# Mutating a nanobody against a Longimonas CARDB domain protein

The target is a CARDB domain-containing protein from Longimonas, and the sequence here may be just one domain of it.

Target sequence: MLSLLLLGGIGVGCGSDASSRSEDIEVRNFRYVEQPNGEREFTADVHNTGSEDIPIAQIEVSLFDETGAQMGTQHIEVEDIPSNGSRSFTQALAHDGPVGQARVNSVMVP

The binder is a 113-residue nanobody (VHH).

Starting design: QVQLQESGGGLVQAGGSLRLSCAASGNISGIKVMGWYRQAPGKEREFVAAIFSSGTTAYADSVKGRFTISRDNAKNTVYLQMNSLKPEDTAVYYCASIDRKYWGQGTQVTVSS

A model of the two together, with the target as the first chain:
């Protein structure tokens, strides 16, 4: 039943949308660390599994306190991610509060 | 709810310049990042440039060094300065939110040799 509706005219209406390459980005080895000097930062490897270079990806990181309550998000832009290659980043935490944990929530490629 | 309006397209000779503008209006509080895409005849739409709320900019390799994206937050307007234009830059240029949810109608840029 559903298949006939999808085969109809739906494909025609979607022909002008840009494709997303967000699915080609894998964030590996993501860590939230506090350095001995008290600096709090994120580190990760951003890998592009696709066949085309990605000029920029935006990584959304969700921030949590020690009890697991969400405290907000932070965006990290990673530039010039080569096809079948990786870029490492180190980014300072941009939140003054007591962030105890962080997780990658999503990746967006323009 | 959100309207993106491009302007500044036209016909220009190779080596020339154009400046595109994209004005955002409506319920724009949710639009934090805008960019430019283009579609040439017979090709898929491709990323051209973006500017993030952080101020970070990014460009497709084919336009690096020739195009500059900038933003005027007071006017809710993003600009694309296009210098050293080539016939290969001929396309319809679209302003869009970077998550691709909101799109302008496009402005034609034609670069003659």
């Amino acid at each position: 039943m559903l298949s006939l509706l999808l085969l109809g005219g739906i494909g025609v209406g979607c022909g002008s949308d840009a494709s997303s390459r967000s699915e080609d980005i894998e964030v590996r080895n993501f860590r939230y660390v506090e350095q001995p000097n008290g600096e709090r930062e994120f580190t990760a490897d951003v890998h592009n599994t696709g066949s085309e270079d990605i000029p920029i990806a935006q990584i959304e990181v969700s921030l949590f306190d020690e009890t697991g309550a969400q405290m907000g998000t932070q965006h990290i832009e990673v530039e010039d991610i080569p096809s079948n290659g990786s870029r490492s980043f180190t980014q300072a935490l941009a939140h003054d509060g007591p962030v105890g944990q962080a997780r990658v929530n999503s990746v967006m490629v323009p | 709810q959100v309207q993106l309006q491009e302007s500044g397209g036209g016909l220009v000779q190779a080596g020339g310049s154009l400046r595109l503008s994209c004005a955002a209006s409506g319920n724009i509080s949710g639009i934090k990042v805008m960019g430019w895409y283009r579609q040439a005849p017979g090709k898929e739409r491709e990323f051209v440039a973006a500017i993030f709320s952080s101020g970070t900019t990014a460009y497709a390799d084919s336009v690096k060094g020739r195009f500059t994206i900038s933003r005027d937050n007071a006017k809710n307007t993003v600009y694309l300065q296009m210098n050293s234009l080539k016939p290969e830059d001929t396309a319809v240029y679209y302003c869009a939110s970077i998550d691709r949810k909101y799109w302008g109608q496009g402005t034609q840029v034609t670069v003659s040799s």

Residues are numbered sequentially along each chain, without an antibody numbering scheme. All structures are modeled, and every binding outcome is a prediction drawn from them rather than a measurement.

The site on the target combines strand residues I56, Q58, E77, E79 and M108 with loop residues A18, S19, D53, P55, D80, V109 and P110. At the start, the binder's CDR2 lies against target I56, Q58 and E77, while CDR3 reaches A18, S19 and the end of the chain, M108 to P110. Binder framework residues Y37 and F47 also rest on P110.

Each variant is compared with the running best, initially the starting design.

## Y59K

The Y59K variant is predicted to reduce affinity sharply. Binder Y59, in CDR2, only grazes target P55, yet with lysine the model cannot place the nanobody reliably. So faint a contact does not explain the loss.

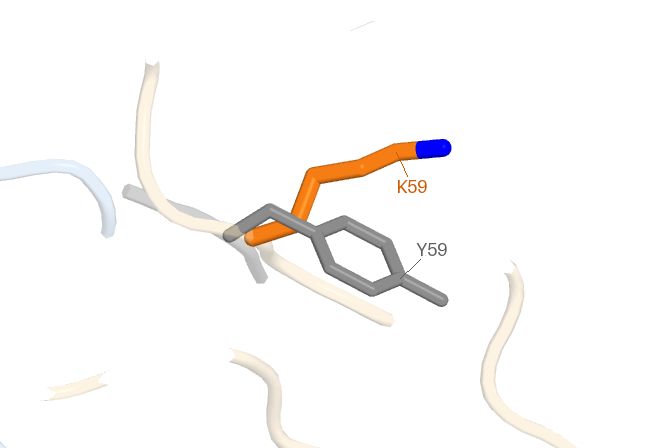
Y59K, with no target residue near enough to draw; close-ups show the old side chain in gray, the new in orange and target residues in blue. The close-ups each come from a single predicted structure, whose polar contacts are dashed; only those that persist from model to model count as bonds in the text.

## D99N

With D99N, predicted binding appears greatly diminished. Binder D99, in CDR3, just brushes target M108. Asparagine keeps roughly the same shape without the charge, but no dependable complex emerges.

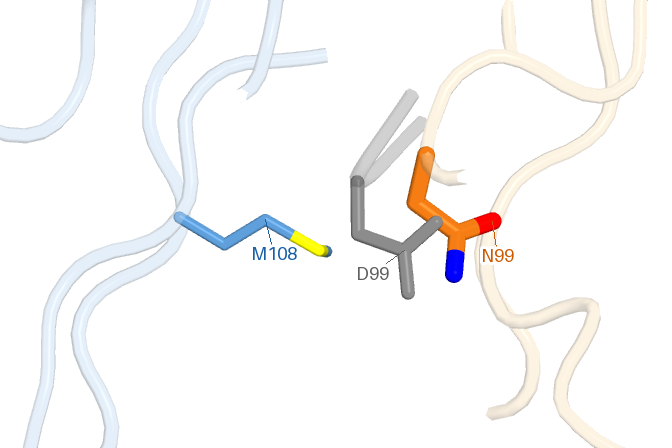
D99N beside target M108.

## D99T

Per the model, D99T probably lowers affinity a great deal. Replacing the aspartate near target M108 with a shorter, branched, neutral side chain also leaves the binding mode unresolved.

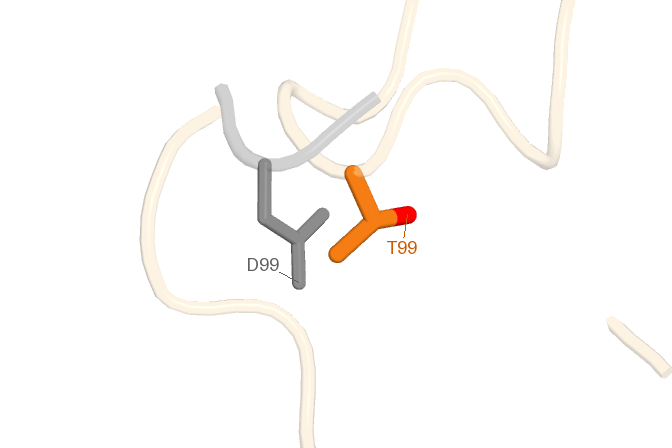
D99T, with no target residue in drawing range.

## D99M

D99M is a strongly affinity-reducing mutation in the model. Methionine might seem a good hydrophobic partner for target M108, but the pose is again uncertain. All three replacements remove the carboxylate, which may help shape CDR3; its slight contact with the target cannot account for them.

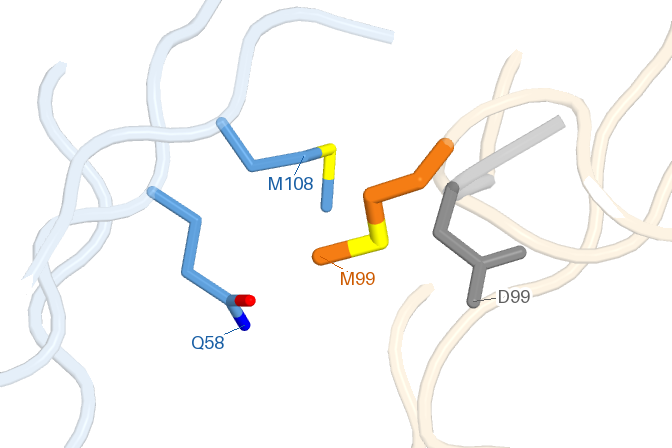
D99M laid onto the earlier design's pose, with target Q58 and M108.

## R100S

In the presence of R100S, modeled binding appears diminished. Binder R100, in CDR3, lies against target A18 and hydrogen-bonds to the backbone of S19, V109 and P110. Serine has far less reach, and the variant finds no reliable pose, so we cannot tell whether those contacts are the cause.

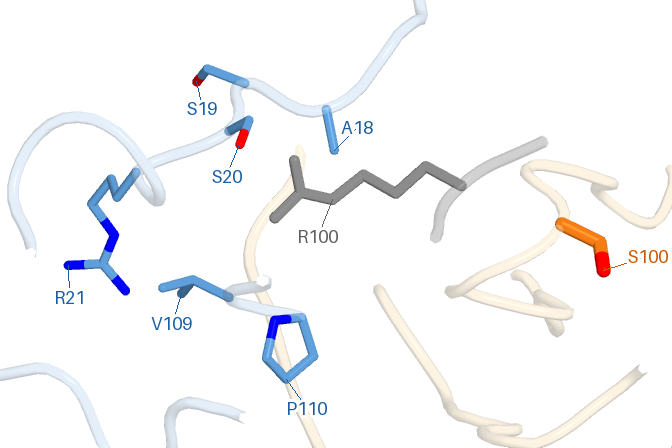
R100S superimposed on the earlier pose, with target A18, S19, V109 and P110 among the residues drawn.

## T56S

The model suggests that T56S lowers affinity severely. Binder T56, in CDR2, sits against target E77. Serine keeps the hydroxyl and drops only a methyl group, yet the docking becomes uncertain. Threonine's branched shape may matter here.

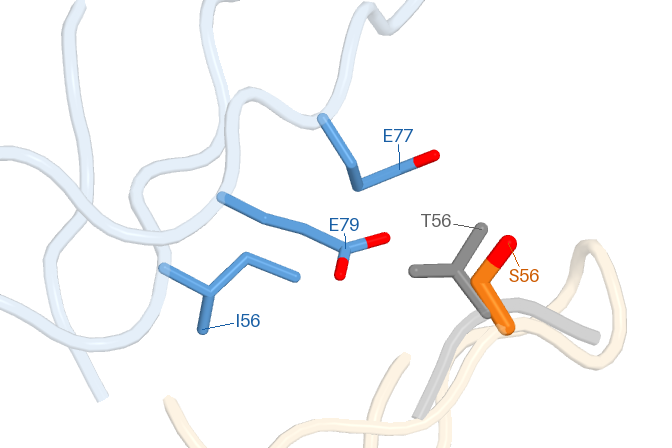
T56S placed on the earlier pose, near target I56, E77 and E79.

## S54D

For the complex, S54D is predicted to be a strongly affinity-reducing change. Binder S54, in CDR2, hydrogen-bonds to target E77. Aspartate would replace a donor with a negative charge facing another, a plausible reason why no convincing pose forms.

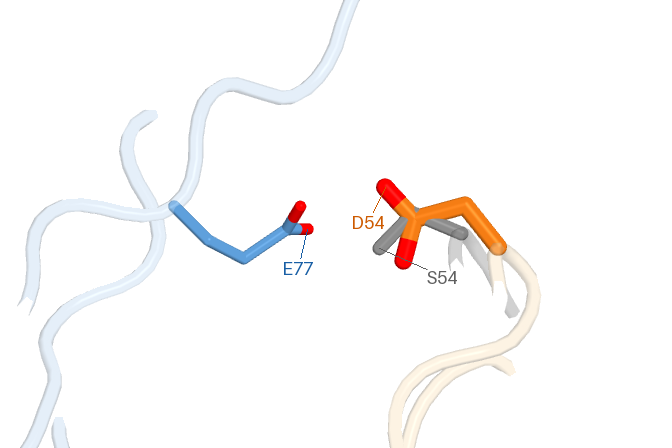
S54D overlaid on the earlier pose, next to target E77.

## T56E

With T56E, predicted binding appears much weaker, and the nanobody has no settled placement. Glutamate would bring negative charge toward target E77 and E79. Since neutral serine also fares badly, losing threonine's particular fit may matter as much as any repulsion.

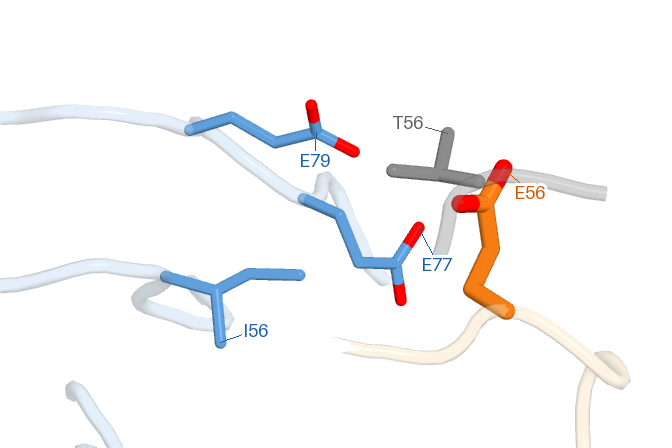
T56E with target I56, E77 and E79.

## R100E

Per the model, R100E probably leaves affinity about the same, and it is not carried forward. Glutamate keeps no consistent contact in place of arginine's packing and hydrogen bonds. Elsewhere, binder K32 now meets target H75 and binder V33 meets target M108, which may compensate. Arginine therefore seems dispensable, although R100S shows that not every replacement is tolerated.

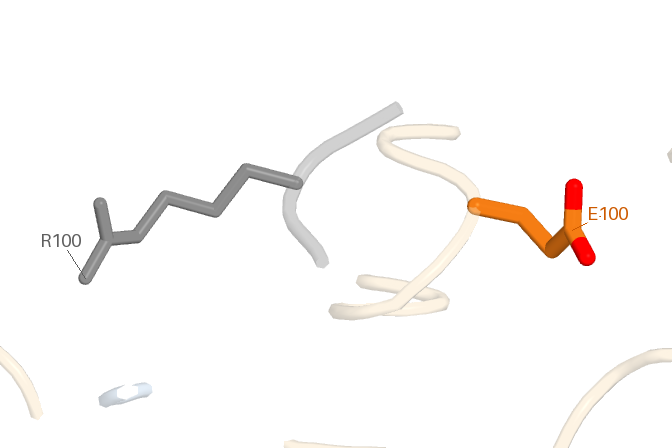
R100E with the old binder laid onto the new pose and no target residue close enough to draw.

## S54R

S54R is computed to reduce affinity heavily. Arginine could in principle turn serine's hydrogen bond with target E77 into a salt bridge, but the model gives no trustworthy complex. With both charges disfavored, size or geometry may be the constraint.

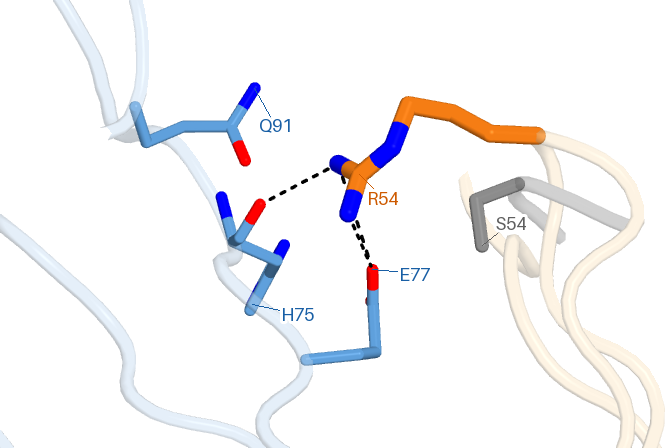
S54R with target H75, E77 and Q91.

## I98W

In the presence of I98W, modeled binding appears far weaker. Binder I98, in CDR3, packs against target M108 and P110. With tryptophan the pose is no longer well defined, perhaps because the large ring has no room there.

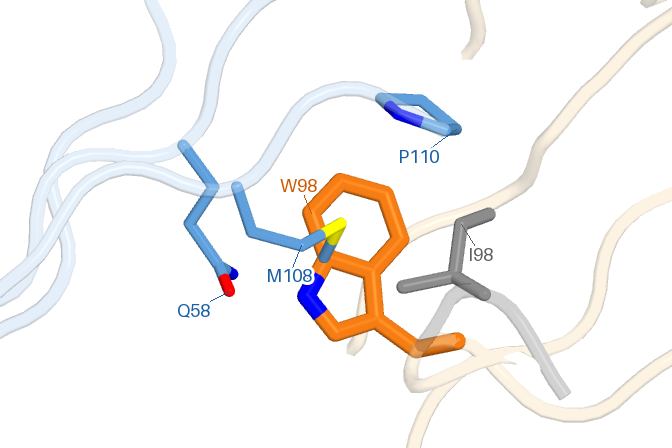
I98W set onto the earlier pose, with target Q58, M108 and P110.

## S54V

The model indicates that S54V lowers affinity steeply, again without a clear binding mode. Valine is compact but cannot hydrogen-bond to target E77. Together, the three substitutions suggest that this position needs both small size and a hydrogen-bond donor.

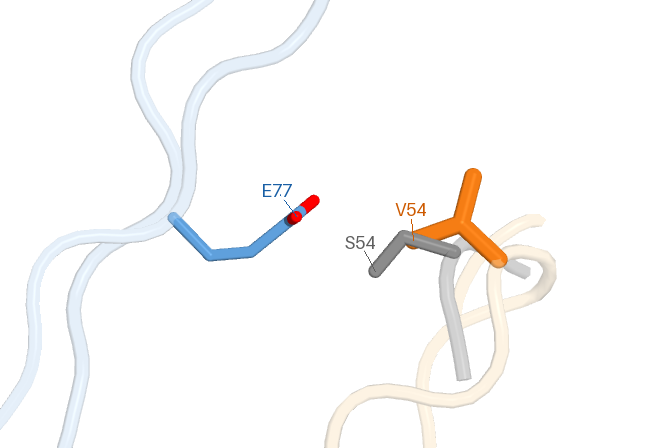
S54V mapped onto the earlier pose, beside target E77.

## I98G

The I98G variant is predicted to enhance affinity greatly and becomes the running best. Where isoleucine packs on target M108 and P110, glycine only skims M108, V109 and P110. However, binder V33 now packs on M108 and binder A50 on P110, while binder T56 loses its packing against target E77.

Removing the side chain probably lets the end of the target chain settle against neighboring binder residues, which also fits the result with bulky tryptophan. A residue can make contacts and still stand in the way of better ones.

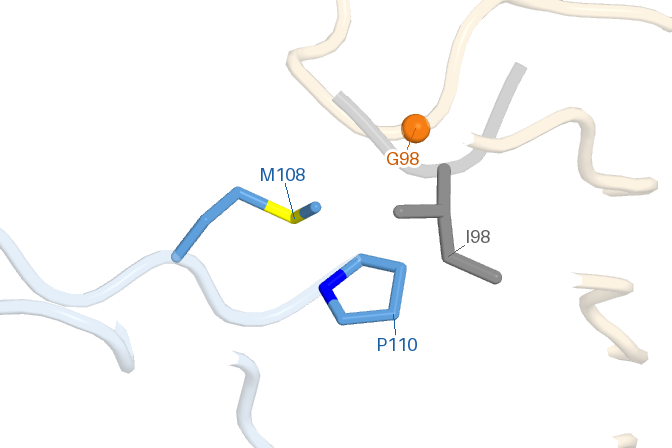
I98G with target M108 and P110.

## F52M

With F52M added to I98G, predicted binding appears enhanced, and this becomes the running best. In CDR2, phenylalanine lies against target I56, Q58 and E77. Methionine keeps I56 and E77, gives up Q58 and reaches P110. Binder T56 also gains a hydrogen bond to E77, and binder A58 packs on target P55. A flexible hydrophobic chain may let CDR2 seat better than a rigid ring does.

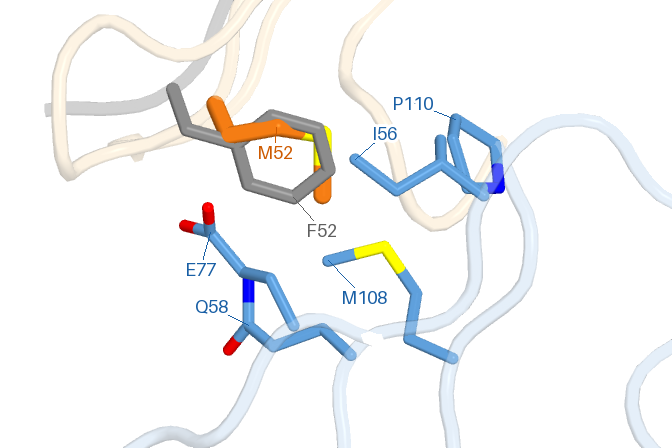
F52M with target I56, Q58, E77, M108 and P110.

## S53G

Per the model, S53G probably boosts affinity, and it joins I98G/F52M in the running best. Binder S53, in CDR2, has only glancing contact with target Q58, H75 and E77, and glycine retains just a light touch on E77. The contacts do not explain the gain, though glycine may ease the loop's backbone geometry.

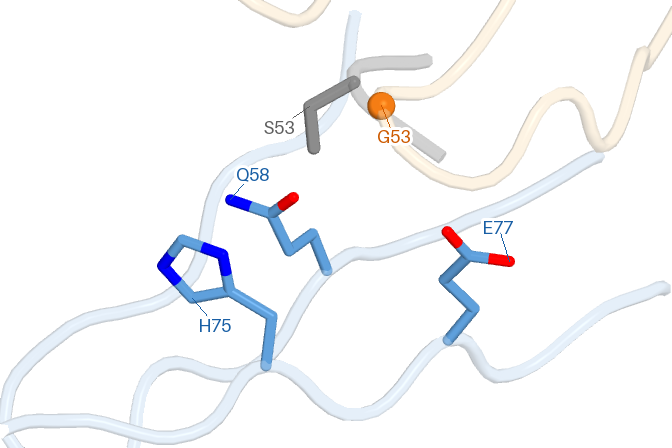
S53G with target Q58, H75 and E77.

## A50V

A50V is an affinity-neutral change in the model and is not kept. At this CDR2 position, both alanine and valine pack on target P110, and binder M52 gains contact with target Q58. The extra bulk seems tolerated without clear benefit.

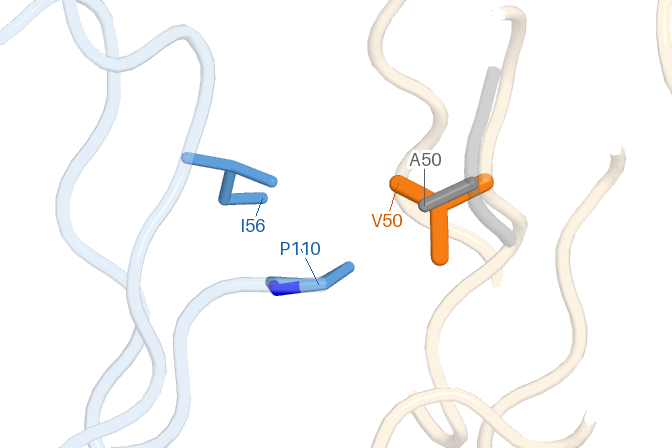
A50V with target I56 and P110.

## The final design

The best design overall is F52M/S53G/I98G. It is predicted to bind far better than the start, with a confidently modeled interface.

Final sequence: QVQLQESGGGLVQAGGSLRLSCAASGNISGIKVMGWYRQAPGKEREFVAAIMGSGTTAYADSVKGRFTISRDNAKNTVYLQMNSLKPEDTAVYYCASGDRKYWGQGTQVTVSS

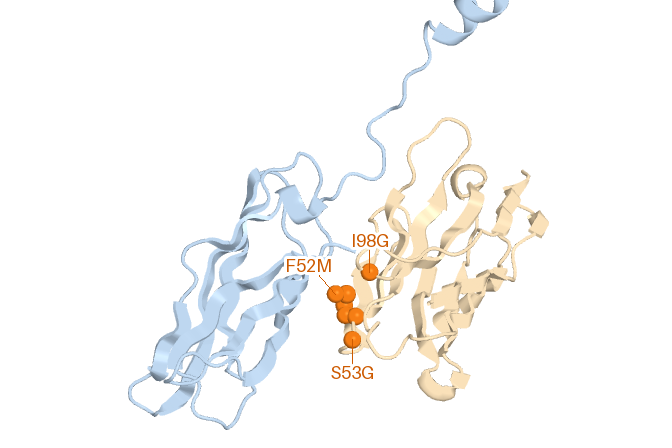
The whole final complex, with the target in pale blue, the binder in pale orange and side chains that differ from the start as orange spheres.

## What this target wants from a binder

The predictions favor a hydrophobic cradle for target P110, formed by binder V33, Y37, F47, A50 and M52, with V33 also covering target M108. Binder F47, M52, T56 and A58 extend the packing over target P55 and I56. At target E77, they favor small hydroxyl side chains, specifically binder S54 and T56.

On the binder, glycine is preferred at 53 and 98, flexible methionine at 52, and either alanine or valine at 50. R100 hydrogen-bonds to the backbone of target P110 but appears replaceable in at least one case. Binder D61 remains near the like-charged target D53, a pairing no variant tests.

The predictions argue against bulk at binder position 98, charged or nonpolar replacements at 54, serine or glutamate at 56, and serine at 100. They also favor keeping binder Y59 and D99, even though both make little contact with the target.